Reshaping an antibody Fv against a bacterial S4 domain protein

The target was an RNA-binding S4 domain-containing protein from the bacterial candidate phyla. All structures and binding effects here were computed, and only experiments could confirm them.

Target sequence: MRVDQFLRKTLLLKQRAVAKILCDKQYVKINGHYTKPSKHVGIGDIIEIETAKGIKQYKVLMIPSGNVRKGDHEFYYEEVV

Starting Fv: VH: QVQLVQSGAEVKKPGSSVKVSCKASGDSFSKREISWVRQAPGQGLEWMGGIIVKLGERNYAPKFQDTVTITADKSTNTVYMEMRSLRSEDTAVYYCASERLASNLENYKVPWGQGTLVTVSS VL: QSALTQPASVSGSPGQSITISCTGTSSDPRLLNTVSWYQQHPGKAPKLMIFDVSRRASGVSNRFSGSKSGNTASLTISGLQVEDEADYYCSSTLGNSRNKVFGGGTKLTVL

Residues marked HC or LC belong to the antibody's heavy or light chain, numbered sequentially along each; unmarked residues belong to the target.

In the starting model, HC Lys31 and HC Lys54 formed salt bridges with Glu74 and Asp72 on and beside a short helix, while HC Ile52, HC Leu55 and HC Leu101 covered Met62 and Phe75. CDR-H3 hydrogen-bonded to the strand carrying Glu78. The light chain lay over Ile43, Gly44 and Asp45, and LC Asp52 paired with Lys59. This design served as the first lead.

1. The mutant HC Lys54Leu + HC Leu55Val + LC Asp52Glu + LC Ser97Asp had far lower predicted affinity than the current lead. It could not be placed reliably on the target. Losing the HC Lys54 salt bridge to Asp72 and altering the partner of Lys59 may both have mattered, but the four effects were inseparable.

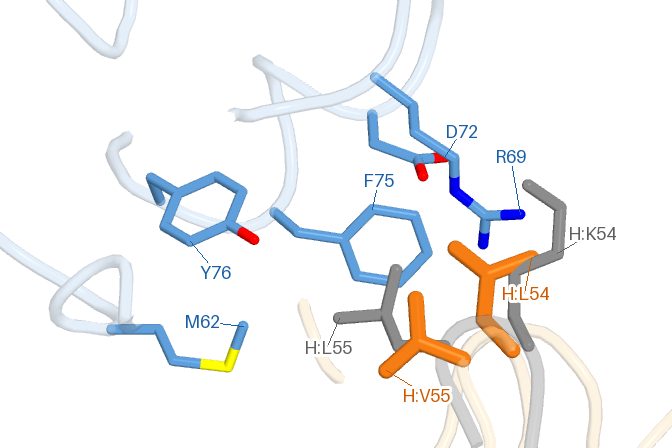
HC Leu55Val and HC Lys54Leu overlaid on the earlier pose near Met62, Asp72 and Phe75, with old side chains gray, new ones orange and target residues blue. Dashes in these pictures mark polar contacts in a single prediction; the text goes by what most predictions agree on, which may be fewer bonds.

2. With HC Ser103Glu, predicted binding came out weaker than for the current lead. This CDR-H3 serine had hydrogen-bonded to Lys59 and Glu78. The mutant's pose was uncertain, but repulsion between the new carboxylate and Glu78 was a plausible cause.

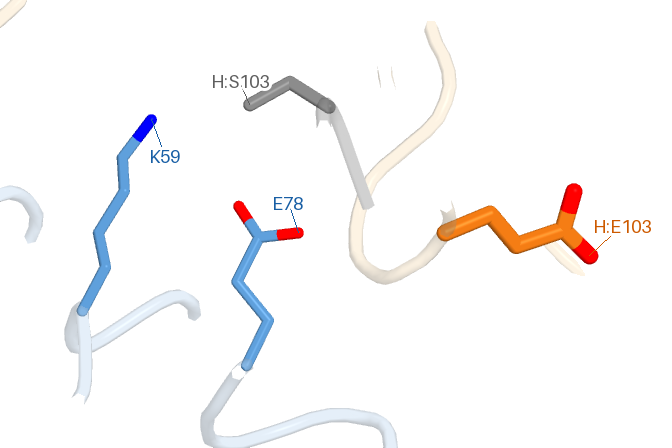
HC Ser103Glu overlaid on the earlier pose beside Lys59 and Glu78.

3. The modeled complex suggested that HC Asn104Lys + LC Ser97Thr loosened binding. HC Asn104 had hydrogen-bonded to Glu78 and the Glu79 backbone, whereas lysine only grazed them despite its complementary charge. LC position 97 stayed marginal, so the lost CDR-H3 bonds were the likelier explanation.

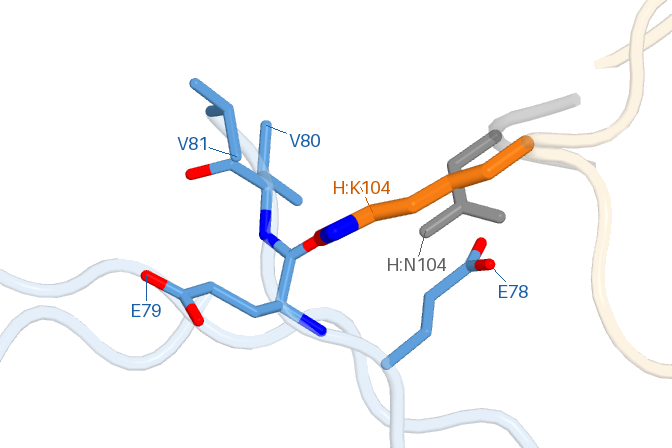
HC Asn104Lys beside Glu78 and Glu79.

4. With LC Arg30His, predicted affinity rose, and this mutant became the current lead. In CDR-L1, arginine had formed a salt bridge with Asp45 and a hydrogen bond to the His40 backbone. Histidine instead hydrogen-bonded to Asp45 and rested against Gly42, while LC Gly95 gained a backbone bond with Ile43. The compact ring probably let the light chain fit this loop more closely.

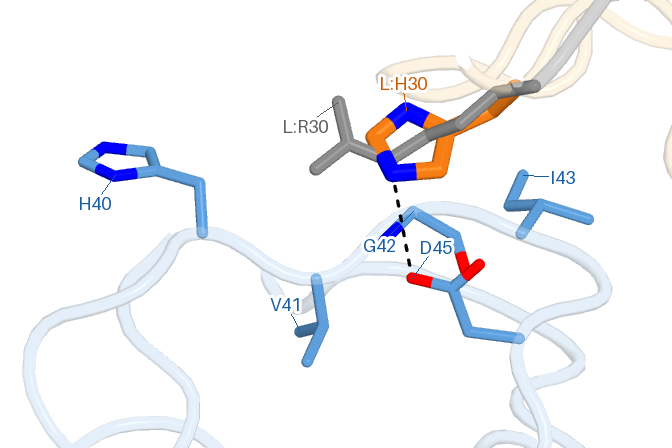
LC Arg30His near His40, Gly42 and Asp45.

5. As for HC Gly56Asn + HC Glu57Arg, it was predicted to bind better, and both CDR-H2 replacements were kept. Glutamate had only brushed Met62 and Ser65; arginine lay against Met62, which HC Leu55 released, and hydrogen-bonded to the Ile63 backbone. Its longer reach probably helped, although HC Asn56, with no lasting contact, could have influenced loop shape.

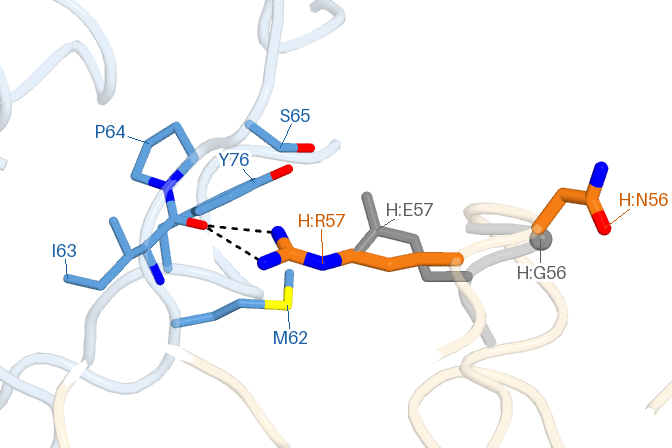
HC Glu57Arg and HC Gly56Asn near Met62, Ile63 and Ser65.

6. The mutant HC Leu55Val had lower predicted affinity than the current lead. Valine touched Asp72 and Phe75 just as leucine had, so local contacts did not explain the decline. Farther away, HC Asn104 lost a hydrogen bond to Glu78, perhaps reflecting a small shift in the pose.

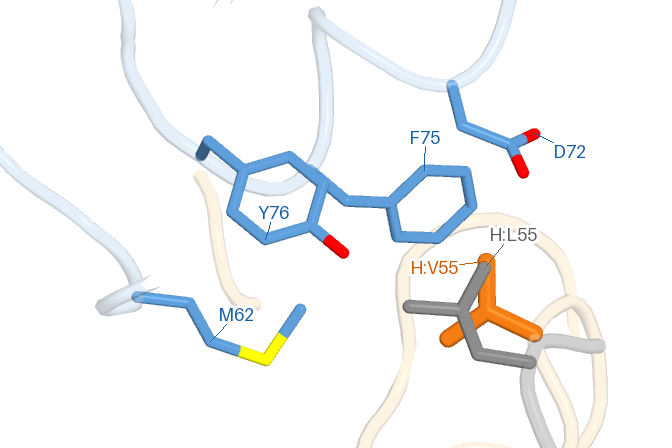
HC Leu55Val beside Asp72 and Phe75.

7. With HC Arg57Thr + HC Leu101Pro, computed binding came out weaker. Threonine gave up the arginine's contacts with Met62 and Ile63. Proline settled against Phe75, which leucine had only skimmed in the current lead, but HC Asn104 again lost a bond to Glu78. Either replacement could have been responsible.

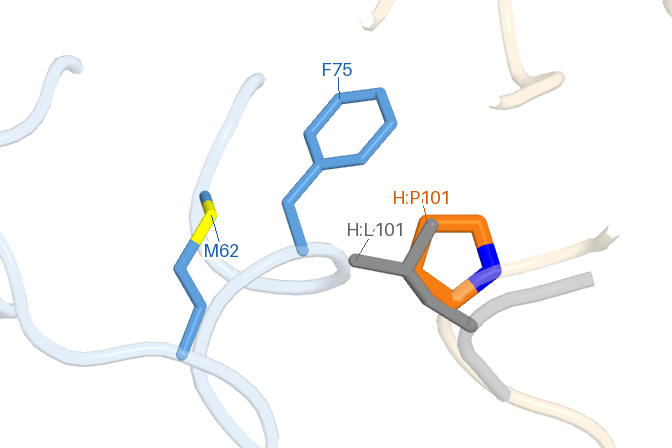
HC Leu101Pro near Met62 and Phe75.

8. Modeling suggested that HC Leu55Tyr + LC Asn33Lys loosened binding greatly. Tyrosine reached Met62, Phe75 and Tyr76 and hydrogen-bonded to Asp72. Lysine made a salt bridge with Asp45 but abandoned the asparagine's contacts with Ile43 and Gly44. CDR-H3 bonds to Lys59 and Glu78 also disappeared, so the larger side chains may have displaced neighboring loops.

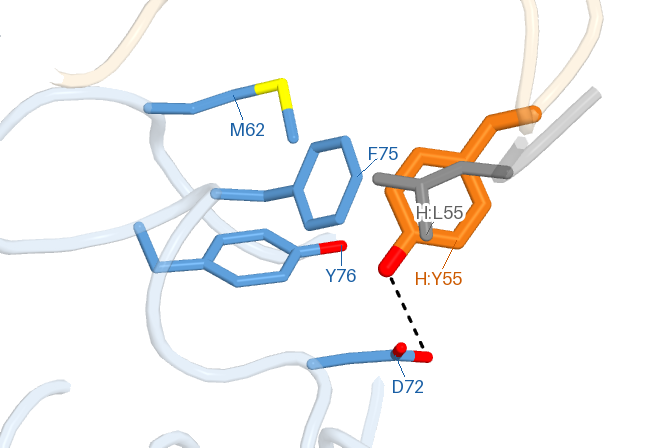
HC Leu55Tyr among Met62, Asp72, Phe75 and Tyr76.

9. With LC Asp52Thr + LC Arg98Leu, predicted affinity fell sharply, and no dependable pose emerged. Threonine could not supply the salt bridge to Lys59, nor could leucine's side chain donate the arginine's hydrogen bond to the Leu61 backbone. Two polar anchors were probably lost together.

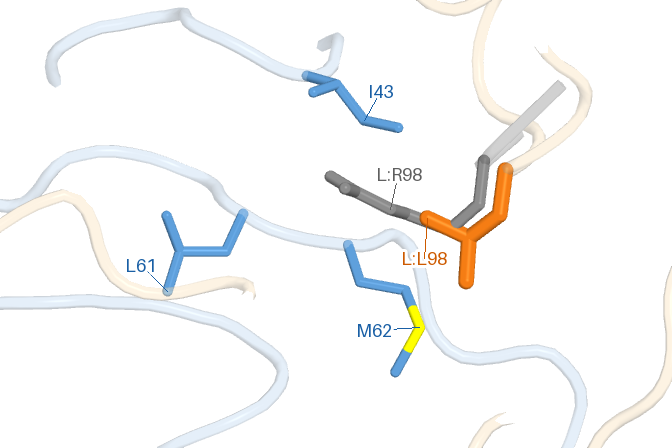
LC Arg98Leu near Ile43, Leu61 and Met62.

10. The combination HC Leu55Val + HC Leu101Ala + HC Asn104Tyr + LC Gly95Phe was expected to bind much worse. Phenylalanine added packing against Val41, Gly42 and Asp45, but LC His30 lost Gly42. Tyrosine retained only a backbone bond to Glu78, and HC Ser103 lost bonds too. The added bulk apparently failed to compensate for the disrupted contacts.

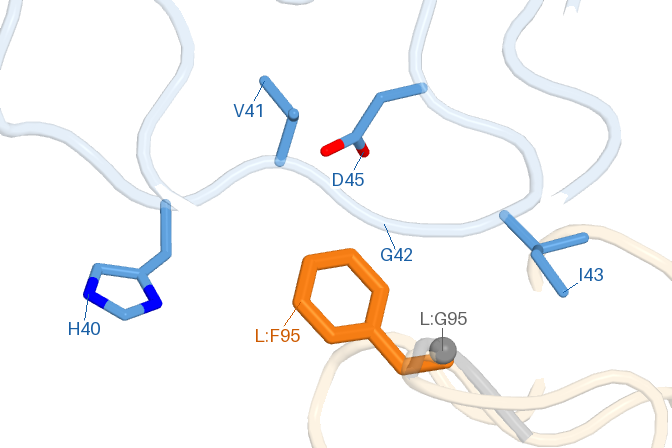
LC Gly95Phe near Val41, Gly42 and Asp45.

11. The single mutant HC Leu101Pro had lower predicted affinity than the current lead. Proline again met Phe75, and HC Asn104 again lost a bond to Glu78. This replacement was therefore unfavorable even with HC Arg57 intact, possibly because proline constrained the CDR-H3 backbone.

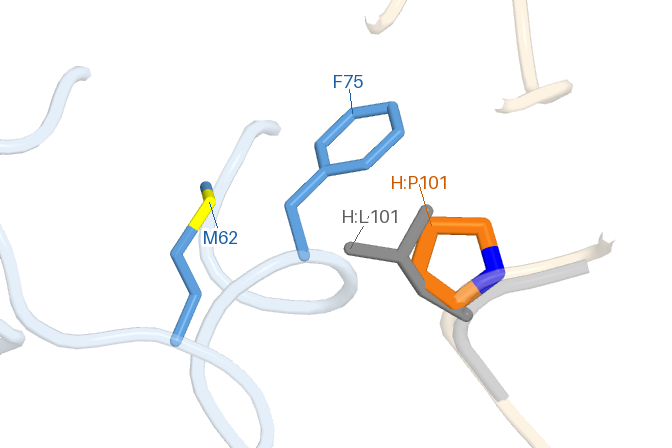
HC Leu101Pro with Met62 and Phe75.

12. With HC Ala102Arg + LC Asn33Leu + LC Asn96Asp + LC Ser97Gln, predicted binding came out stronger, and all four entered the current lead. Where alanine had hardly reached the target, arginine hydrogen-bonded to the backbones of Glu74 and Tyr77 and lay along Glu74 and Glu78, an acidic patch suited to its charge. LC Leu33 kept Gly44 but shed the asparagine's hydrogen bonds, LC Asp96 contacted Ile63, and LC Gln97 stayed peripheral. The gain came despite two further lost bonds, from HC Arg57 and LC Gly95. The new arginine was the likeliest contributor, though it was not tested alone.

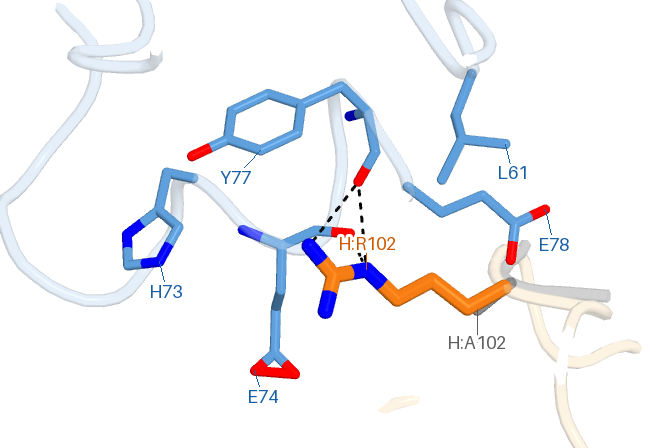
HC Ala102Arg beside Glu74, Tyr77 and Glu78.

13. The model suggested that LC Leu33Tyr + LC Thr93Gly + LC Asp96Leu + LC Arg98Tyr loosened binding substantially. LC Tyr33 gained hydrogen bonds to Gly44 and Lys59. However, LC Gly93 and LC Leu96 no longer held Ile43 and Ile63, LC Tyr98 left Leu61 and Met62 for Ile43, and LC His30 lost Gly42. These scattered losses seemed to outweigh the gains.

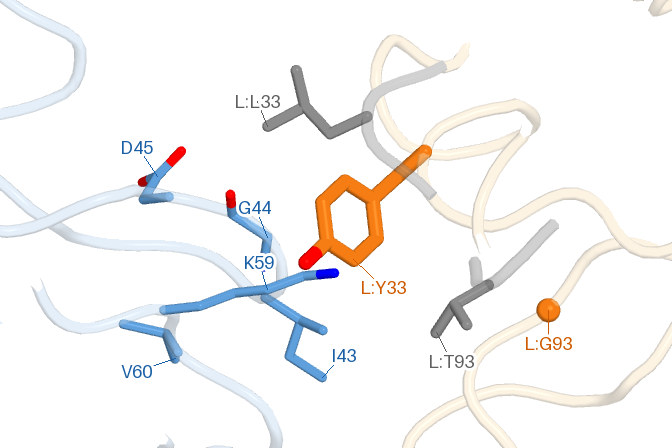
LC Leu33Tyr and LC Thr93Gly near Ile43, Gly44 and Lys59.

14. With HC Ser30Thr + HC Leu55His + LC Gly95Phe + LC Asp96Met, computed affinity dropped steeply. The mutant had no trustworthy pose, leaving the cause unresolved. Histidine may have suited Phe75 less well than leucine did, and phenylalanine may have crowded the Ile43 loop.

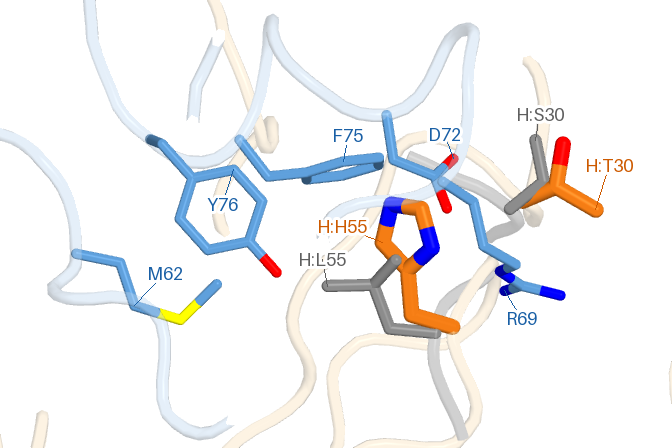
HC Leu55His and HC Ser30Thr overlaid on the earlier pose near Asp72 and Phe75.

15. As for HC Ser103Ile, it was predicted to bind about the same, and the current lead was retained. Isoleucine lost the serine's side-chain bonds to Lys59 and Glu78 but kept the backbone bond to Glu78. The hydroxyl thus seemed dispensable, although relief of a like-charge approach between LC Arg55 and Lys59 may have offset its loss.

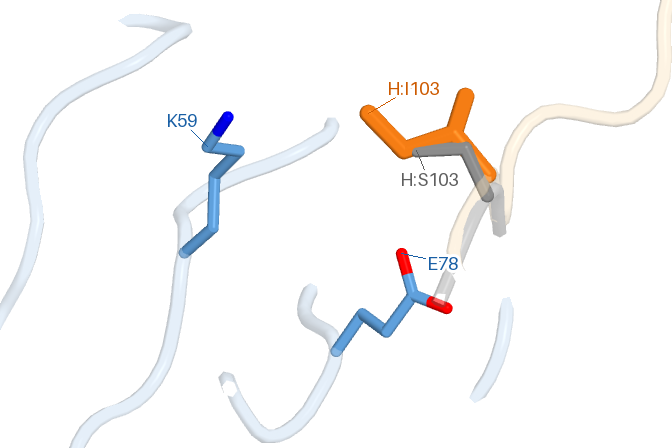
HC Ser103Ile beside Lys59 and Glu78.

16. The mutant HC Asn104Leu + LC Arg98Leu had lower predicted affinity than the current lead. The leucines made packing contacts, HC Leu104 with Lys59, Glu78 and Val80, and LC Leu98 with Met62. Hydrogen bonds to the Glu79 and Leu61 backbones vanished, however, and nonpolar contact was apparently a poor substitute.

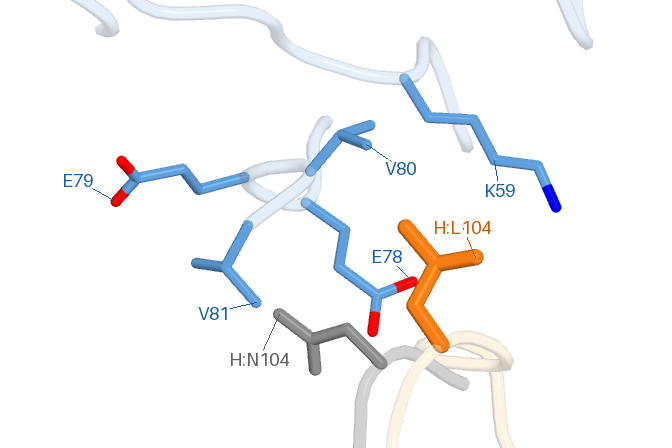
HC Asn104Leu near Lys59, Glu78, Glu79 and Val80.

17. With HC Ser103Ile + HC Leu105Ile, modeled binding came out about equal to the current lead, which stayed unchanged. HC Ile103 again preserved the backbone bond to Glu78. Neither side chain at HC position 105 engaged the target steadily, consistent with a neutral exchange.

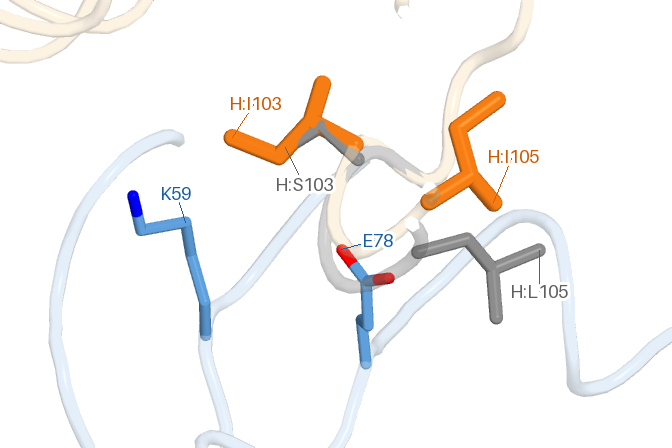
HC Ser103Ile and HC Leu105Ile with Lys59 and Glu78.

18. The modeled complex suggested that HC Lys31Tyr + HC Leu101Phe + LC Leu33Val + LC Arg98Leu loosened binding severely. Phenylalanine added contact with Met62, and valine kept Gly44. But tyrosine forfeited the Glu74 salt bridge, LC Leu98 disengaged, and LC His30 lost its bonds to Gly42 and Asp45. Once more, extra packing seemed unable to replace polar contacts.

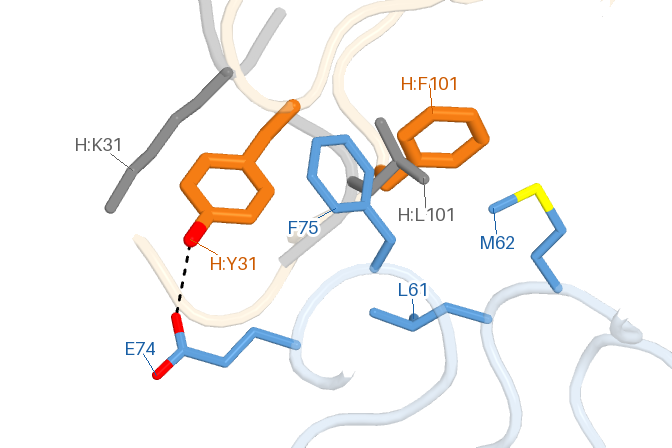
HC Leu101Phe and HC Lys31Tyr near Met62, Glu74 and Phe75.

The best design overall was mutant 12, carrying HC Gly56Asn + HC Glu57Arg + HC Ala102Arg + LC Arg30His + LC Asn33Leu + LC Asn96Asp + LC Ser97Gln. It was predicted to bind far better than the starting Fv, with moderate confidence in the interface.

Final Fv: VH: QVQLVQSGAEVKKPGSSVKVSCKASGDSFSKREISWVRQAPGQGLEWMGGIIVKLNRRNYAPKFQDTVTITADKSTNTVYMEMRSLRSEDTAVYYCASERLRSNLENYKVPWGQGTLVTVSS VL: QSALTQPASVSGSPGQSITISCTGTSSDPHLLLTVSWYQQHPGKAPKLMIFDVSRRASGVSNRFSGSKSGNTASLTISGLQVEDEADYYCSSTLGDQRNKVFGGGTKLTVL

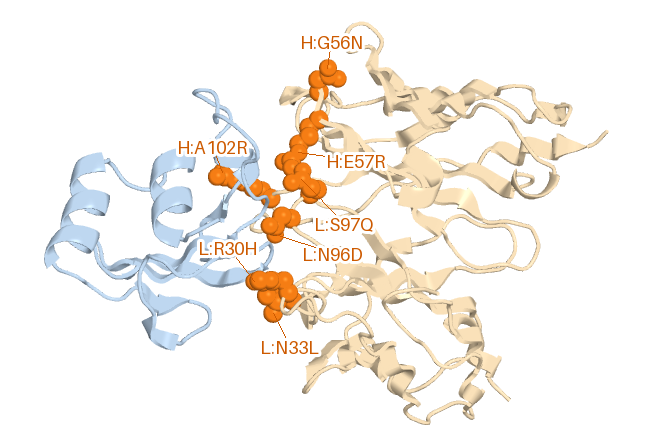
The final complex, with the target pale blue, the antibody pale orange and side chains differing from the start as orange spheres.

Against this target, the predictions favored basic side chains along the acidic stretch from Asp72 to Glu78, supplied by HC Lys31, HC Lys54 and HC Arg102, and acidic LC Asp52 opposite Lys59. They favored leucine at HC positions 55 and 101 beside Phe75, and compact LC His30 at Gly42 and Asp45. HC Arg57 and LC Arg98 covered Met62, while LC Arg98 and HC Asn104 bonded to exposed target backbone. Much of this evidence came from combined replacements, with the clearest single gain belonging to LC His30. HC position 103 accepted serine or isoleucine. The predictions disfavored glutamate there, valine at HC position 55, proline at HC position 101, and combinations that traded salt bridges or hydrogen bonds to the target backbone for aromatic or hydrophobic bulk.